The antibody covers a patch of the Stress-response A/B barrel domain-containing protein, from the Terrabacteria group, where a helix runs through a loop into a strand, next to a second loop and helix from early in the chain.

Target sequence: MIVHIVLFKWTEEATPEAIAGALEGLGQLKAKIPGIIDLSCGTNFSERSQGFQHGLVVKFTDKTALEAYTPHPDHQAVVQNLIKPILAEILAVDYEV

Starting heavy and light variable domains: VH: QVQLVQSGAEVKKPGASVKVSCKASGYKFSRLEINWMRQAPGQGLEWMGWISRIFGSTTYADKFQGRVTFTLDTSISTAYMELSRLRSDDTAVYYCARLPLGPMNAFDYWGQGTLVTVSS VL: DVVMTQSPLSLPVTLGQPASISCRSSQSLLFNGVINLLHWYLQKPGQSPQLLIYLASKRASGVPDRFSGSGSGTDFTLKISRVEAEDVGVYYCMQSVQGPYTFGQGTKLEIK

In silico complex, binder last:
Amino acid sequence: MIVHIVLFKWTEEATPEAIAGALEGLGQLKAKIPGIIDLSCGTNFSERSQGFQHGLVVKFTDKTALEAYTPHPDHQAVVQNLIKPILAEILAVDYEV
Amino acid sequence: QVQLVQSGAEVKKPGASVKVSCKASGYKFSRLEINWMRQAPGQGLEWMGWISRIFGSTTYADKFQGRVTFTLDTSISTAYMELSRLRSDDTAVYYCARLPLGPMNAFDYWGQGTLVTVSS
Amino acid sequence: DVVMTQSPLSLPVTLGQPASISCRSSQSLLFNGVINLLHWYLQKPGQSPQLLIYLASKRASGVPDRFSGSGSGTDFTLKISRVEAEDVGVYYCMQSVQGPYTFGQGTKLEIK
Repeated sequence: MIVHIVLFKWTEEATPEAIAGALEGLGQLKAKIPGIIDLSCGTNFSERSQGFQHGLVVKFTDKTALEAYTPHPDHQAVVQNLIKPILAEILAVDYEV
Repeated sequence: QVQLVQSGAEVKKPGASVKVSCKASGYKFSRLEINWMRQAPGQGLEWMGWISRIFGSTTYADKFQGRVTFTLDTSISTAYMELSRLRSDDTAVYYCARLPLGPMNAFDYWGQGTLVTVSS
Repeated sequence: DVVMTQSPLSLPVTLGQPASISCRSSQSLLFNGVINLLHWYLQKPGQSPQLLIYLASKRASGVPDRFSGSGSGTDFTLKISRVEAEDVGVYYCMQSVQGPYTFGQGTKLEIK
């Protein structure tokens, strides 16, 4: 099983509505992309956030599923149309369990 | 300072392939997103697609799907565009350009361009 | 695809006079009600394009304040308050609201 973690820092121009749209788009990917065991995203309430405002965790069946997810048209549509316009910083962690 | 340096001009026959390089410097390579454009003589700019290390993905414009391949060599901070089955209407100047992470969402640095001439 | 239409395609201007270039898109470039994903580039003779204006109205680093951008949604304007000889070239608008990214046809600015 592969765990894919992403932290987001949004631009000052990002509205609550734009951020909510990006998170909703990410949340819908579980139903659209094969090989996703679990997907969650939410607000970072940690005092040690370093300014990262939201997190995403996606669990994949295997590394092949992660490799198929990255270029998947539904994933890329969310990235290009909903995330990139408001994204200031991104951090990703991938590990196997 | 960010700099994108492309490989030199090439002359090709129809049916051949060309591989253009774009070497990045002064930029954190782990955030590299390279877009490729071309410009036929006397014509406007046409987007060919992009390759992103940040998002781990490659997208080709439909017009070039099946003929173009983008690759990255992270060890030398270089992006490549390979266009196959060349025809005379592929004669153009080919550009790489950076799309930075952040609010800009525009091409802030461009390579100097690579002229590819396809003639029989 | 988002179609970008510039006018005029040829713009002869007297040195020191203002110039204005229009760009229209086939669909709104206004992202989530606040961000216009429309950019302007200048390609000087024999050079690569260079970024002038991003997000409709923001000047790129090193761009003189005689350049300004305005507009929202589907209608955008680039203005040069006083044209200088170094402003000669082809101006392109570009949208980055969705892939494929698309350019206008270009506006060739010349000193008459």

Numbering is sequential along each chain. Antibody residues are marked heavy or light, and all others belong to the target. The structures and binding effects described here are computed predictions, not laboratory measurements.

## Heavy S57M, light N32F

Heavy S57 hydrogen-bonds to target Q76, and light N32 rests against A18. What happens when both become larger and nonpolar?

Predicted binding is greatly improved, and this design becomes the parent sequence. Heavy M57 lies against H75, Q76 and V79, while light F32 reaches E17, A18, G21 and L82. The backbones of heavy T58 and light G99 gain hydrogen bonds to Q76 and N81, respectively. Broader coverage of the helices probably helps, though neither mutation can be credited alone.

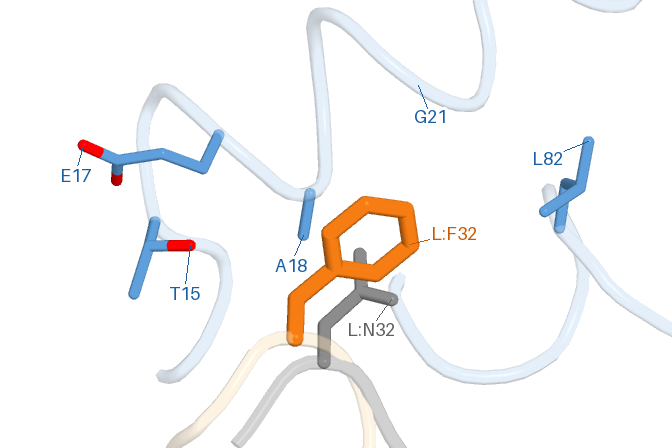
Light N32F, with the old side chain gray, the new one orange, and target residues including E17, A18 and L82 blue. In every panel, a dashed line is a polar contact in that particular model; the text goes by what most predictions agree on, which may be fewer bonds.

## Heavy P103M, light F31L

Heavy P103 in CDR-H3 grazes T11 and E13, while light F31 in CDR-L1 sits against L82, P85 and I86. How do methionine and leucine compare?

They are predicted to be very harmful. Heavy M103 finds no steady contact, light L31 keeps only P85, and hydrogen bonds to P85 and N81 disappear, although one forms to Q80. Leucine seems too small to span the ring's hydrophobic patch.

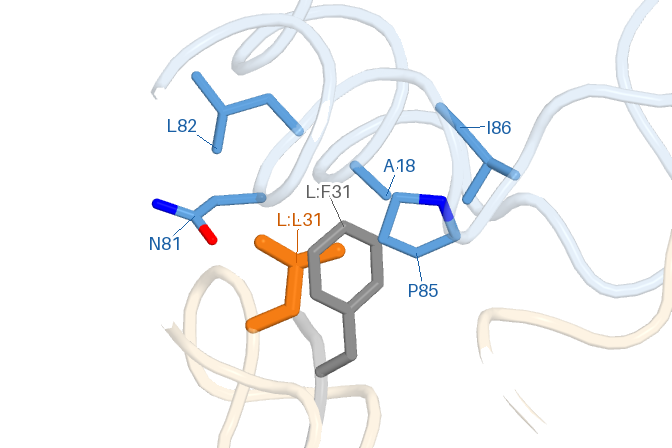
Light F31L beside target L82, P85 and I86.

## Heavy G102F, light Q98L

Heavy G102 shares a backbone-to-backbone hydrogen bond with L87, and light Q98 brushes N81. What do hydrophobic side chains do here?

Predicted binding is sharply reduced, and the antibody cannot be placed with confidence. A ring may not fit where the two backbones come so close.

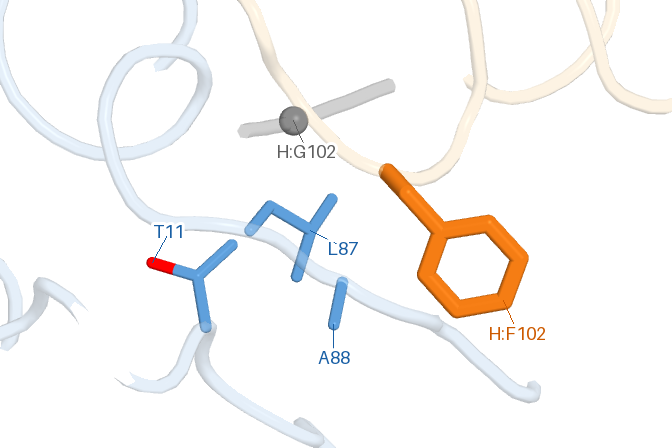
Heavy G102F with target T11, L87 and A88.

## Heavy N105L, light K58H

What follows when leucine replaces heavy N105, which hydrogen-bonds to the P85 backbone, and histidine replaces light K58, which just reaches E13?

The pair is predicted to be very harmful. No reliable arrangement of the complex emerges, but leucine's inability to form a side-chain hydrogen bond is a plausible contributor.

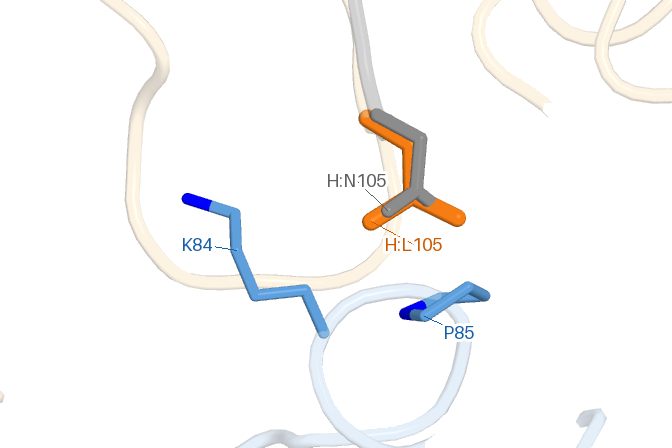
Heavy N105L laid onto the parent's pose, near target K84 and P85.

## Heavy L101H, light V97L

Heavy L101 leans on target L87, and light V97 in CDR-L3 skims N81. How does the design fare with histidine and leucine in their places?

Predicted binding is greatly reduced, leaving the antibody's position uncertain. Polar histidine may be a poor partner for L87, though the light mutation could also matter.

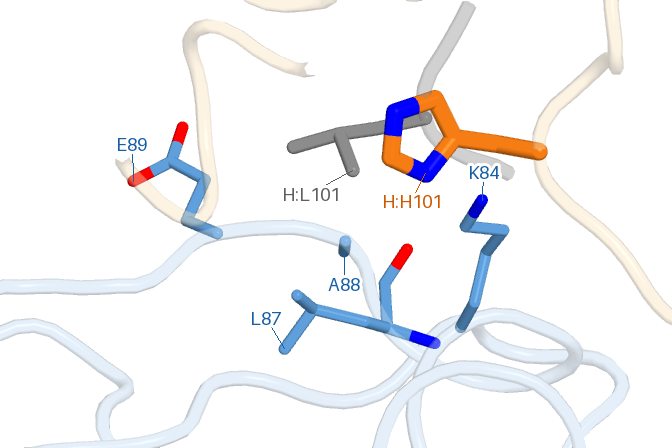
Heavy L101H with target K84, L87, A88 and E89.

## Heavy F55L, light F32N

Heavy F55 in CDR-H2 touches V79, K84, L87 and I90, and light F32 covers E17, A18, G21 and L82. What if both rings are replaced?

Predicted binding is reduced. Heavy L55 retains K84 and I90, and light N32 only A18. The loss of nonpolar contact at either site could account for this.

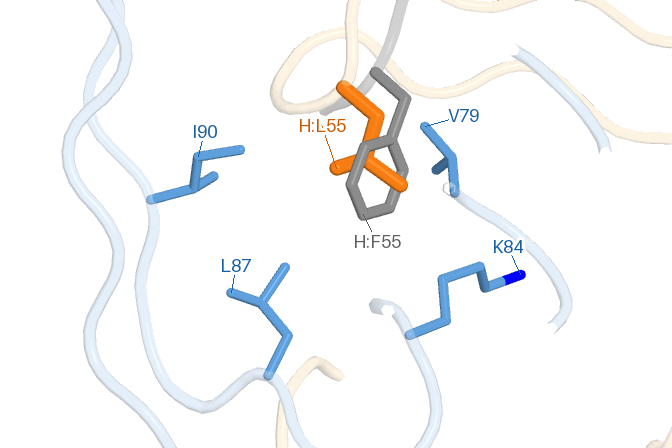
Heavy F55L among target V79, K84, L87 and I90.

## Heavy E33D, light F31M

Heavy E33 in CDR-H1 forms a salt bridge with K84, and light F31 covers L82, P85 and I86. What comes of a shorter acid and a flexible methionine?

Together they are predicted to be very harmful, and the complex has no dependable pose. Aspartate may fall short of K84, and methionine lacks the ring's flat face.

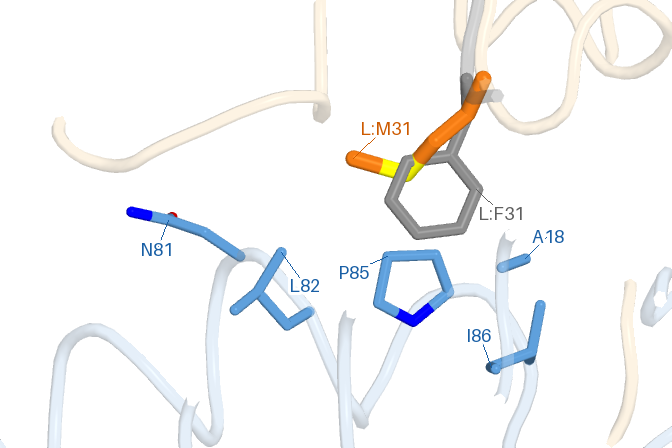
Light F31M laid onto the parent's pose, near target L82, P85 and I86.

## Heavy L99D, heavy N105V

Within CDR-H3, heavy L99 lightly touches K84, and heavy N105 bonds to the P85 backbone. What is the effect of aspartate and valine here?

Predicted binding is strongly reduced. Heavy D99 makes a salt bridge with K84, but heavy E33 and heavy F55 lose their hold on that lysine. Heavy V105 touches K84 and P85 without a hydrogen bond. The new acid appears to compete with the existing one.

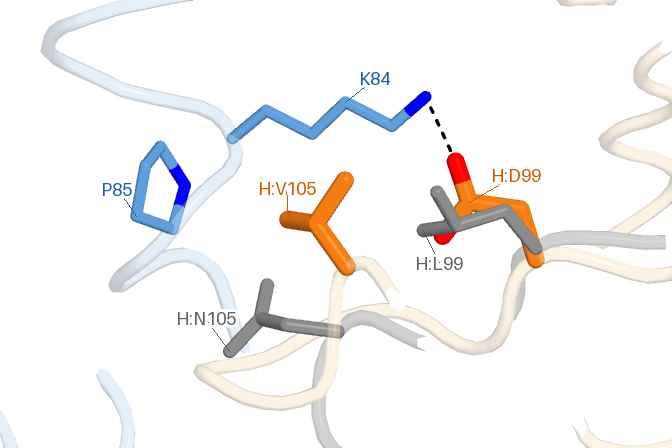
Heavy N105V and heavy L99D beside target K84 and P85.

## Heavy G102W, light V34L

Heavy G102 pairs with the L87 backbone, and light V34 rests on T15. How does added bulk at both sites play out?

It is predicted to be very harmful, with no trustworthy placement of the antibody. As with phenylalanine at heavy 102, crowding near the backbone bond is a likely cause.

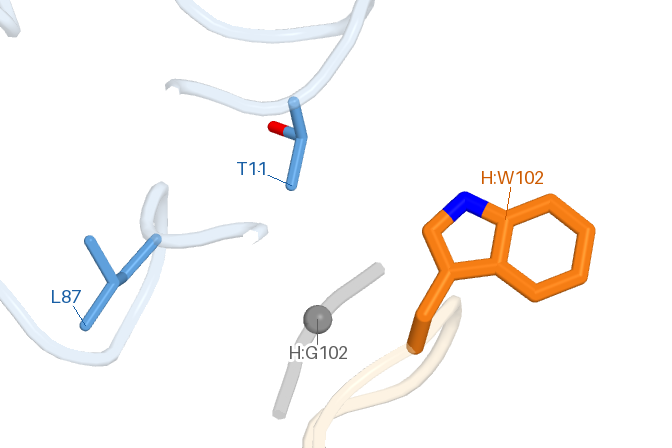
Heavy G102W laid onto the parent's pose, near target T11 and L87.

## Heavy M57G, light F32N

Heavy M57 lies along H75, Q76 and V79, while light F32 reaches from E17, A18 and G21 across to L82. What happens when both shrink?

Predicted binding is reduced. Heavy G57 only grazes T70 and Q76, light N32 keeps just A18, and heavy T58 loses its bond to Q76. Thinner coverage of the helices probably explains the decline.

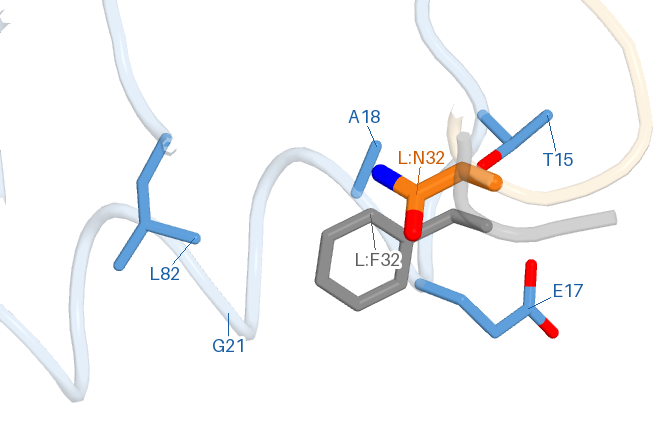
Light F32N with target E17, A18, G21 and L82.

## Heavy N105F, light F32I

What if heavy N105, the hydrogen-bond partner of P85, gains a ring, while light F32 gives up its ring over A18 and L82?

The exchange is predicted to be very harmful. Heavy F105 touches K84 and P85 without the hydrogen bond, light I32 contacts only A18, and light F31 loses I86. Every nonpolar replacement tried at heavy 105 accompanies a large drop, suggesting that its hydrogen bond matters.

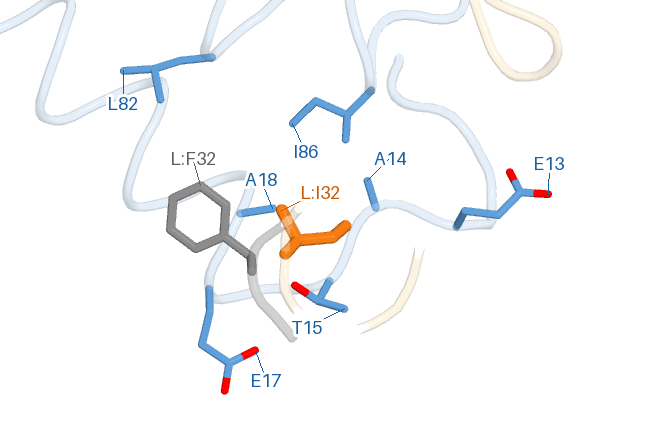
Light F32I near target T15, A18, L82 and I86.

## Heavy T59K, light F32L

Heavy T59 hydrogen-bonds to Q76, and light F32 covers the patch around A18. How do lysine and leucine serve?

Predicted binding is greatly reduced. Heavy K59 merely brushes Q76 and Q80, light L32 keeps only A18, and light G99 loses its bond to N81. Lost polar and nonpolar contacts may both contribute.

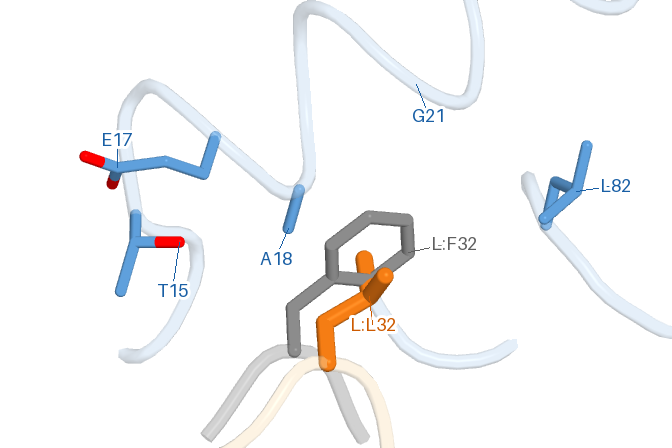
Light F32L with target E17, A18, G21 and L82.

## Light G99S, light Y101R

In CDR-L3, the light G99 backbone bonds to N81, and light Y101 lies against Q80. What do serine and arginine bring?

Predicted binding is essentially unchanged, and the parent sequence is kept. Light S99 skims Q80 and N81, while light R101 puts a positive charge near the positive K84. A new bond from heavy T59 to Q80 and closer contact between heavy P103 and T11 may offset those costs.

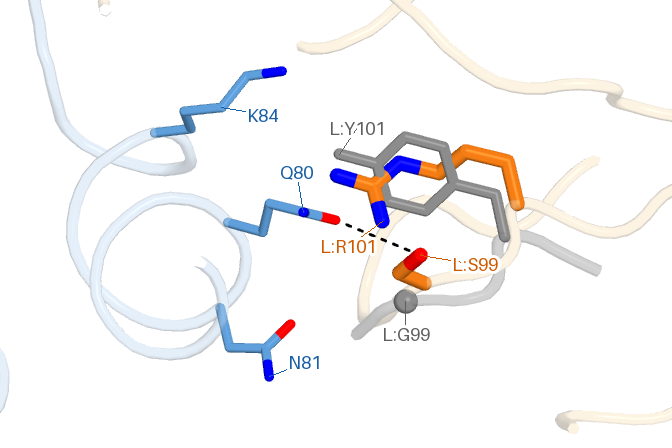
Light Y101R and light G99S beside target Q80, N81 and K84.

## Heavy T58Q, light F32G

Heavy T58 bonds to Q76 through its backbone, and light F32 touches E17, A18, G21 and L82. What results from lengthening one side chain and removing the other?

Predicted binding is improved, and both mutations enter the parent sequence. Heavy Q58 keeps the backbone bond, light G32 makes its own to T15, and heavy P103 settles against T11 and E13, though heavy T59 loses its bond to Q76. Glycine may let CDR-L1 take a shape less accessible to asparagine, isoleucine or leucine, but its effect cannot be separated from the glutamine's.

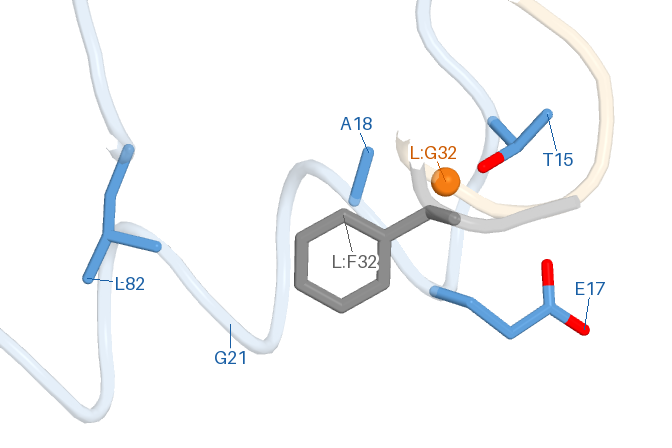
Light F32G with target T15, E17, A18 and L82.

## Heavy P103T, light G99S

Heavy P103 now rests on T11 and E13, and light G99 still bonds to N81. How do two small hydroxyl-bearing residues compare?

They are predicted to be very harmful. Heavy T103 has no stable contact, and light S99 lies against Q80. Since light G99S appeared earlier in a pair predicted to be harmless, losing the proline is the likelier cause, although the context differs.

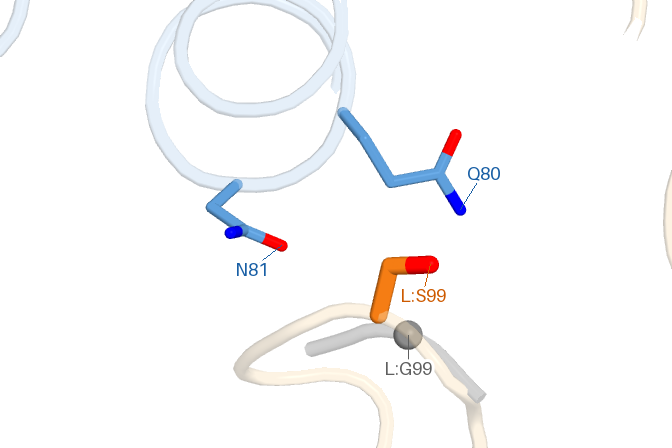
Light G99S beside target Q80 and N81.

## Heavy M57N, heavy L101V

Heavy M57 contacts T70, Q76 and V79 in this parent, and heavy L101 meets L87. What happens with the shorter asparagine and valine?

Predicted binding is sharply reduced. No reliable pose is available to explain it, but both mutations remove nonpolar surface that probably helps seat the heavy chain.

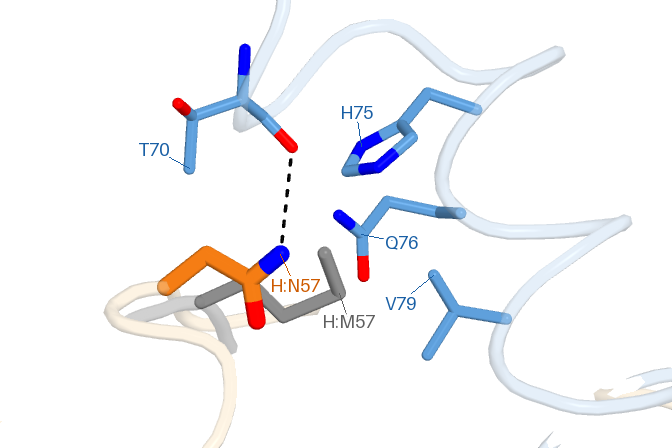
Heavy M57N with target T70, H75, Q76 and V79.

## The best design and its lessons

The best design carries heavy S57M, heavy T58Q and light N32G relative to the start. Its predicted binding is greatly improved, and its interface is modelled with moderate confidence.

Final sequence: VH: QVQLVQSGAEVKKPGASVKVSCKASGYKFSRLEINWMRQAPGQGLEWMGWISRIFGMQTYADKFQGRVTFTLDTSISTAYMELSRLRSDDTAVYYCARLPLGPMNAFDYWGQGTLVTVSS VL: DVVMTQSPLSLPVTLGQPASISCRSSQSLLFGGVINLLHWYLQKPGQSPQLLIYLASKRASGVPDRFSGSGSGTDFTLKISRVEAEDVGVYYCMQSVQGPYTFGQGTKLEIK

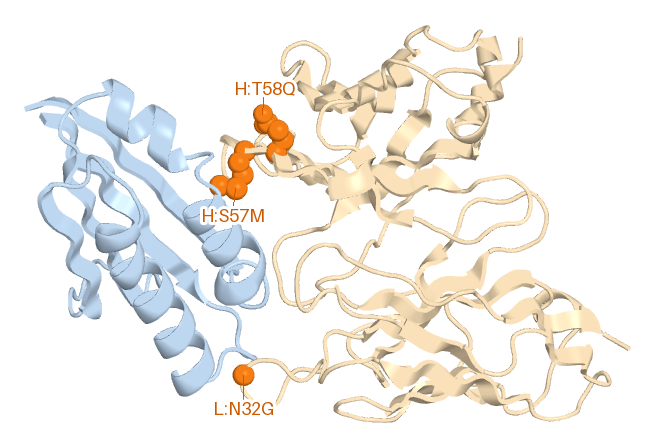
The whole final complex, with the target pale blue, the antibody pale orange, and side chains that differ from the start as orange spheres.

Because the mutations come in pairs, preferences at single positions are inferences. The predictions favor a close grip on the target loop from K84 to L87: glutamate at heavy 33 for the lysine, asparagine at heavy 105 and glycine at heavy 102 for the target's backbone, and leucine at heavy 101 with phenylalanines at heavy 55 and light 31 for the nonpolar surface. Heavy R31, never varied, adds a salt bridge to E89.

Around that core, they favor methionine at heavy 57 along the helix, proline at heavy 103 against T11 and E13, and backbone hydrogen bonds to Q76 and N81. Light 32 can offer either a broad ring or, alongside heavy Q58, a glycine that bonds to T15. They disfavor bulk at heavy 102, nonpolar residues at heavy 105, smaller replacements for the core rings, mid-sized side chains at light 32, and a second acid competing for K84.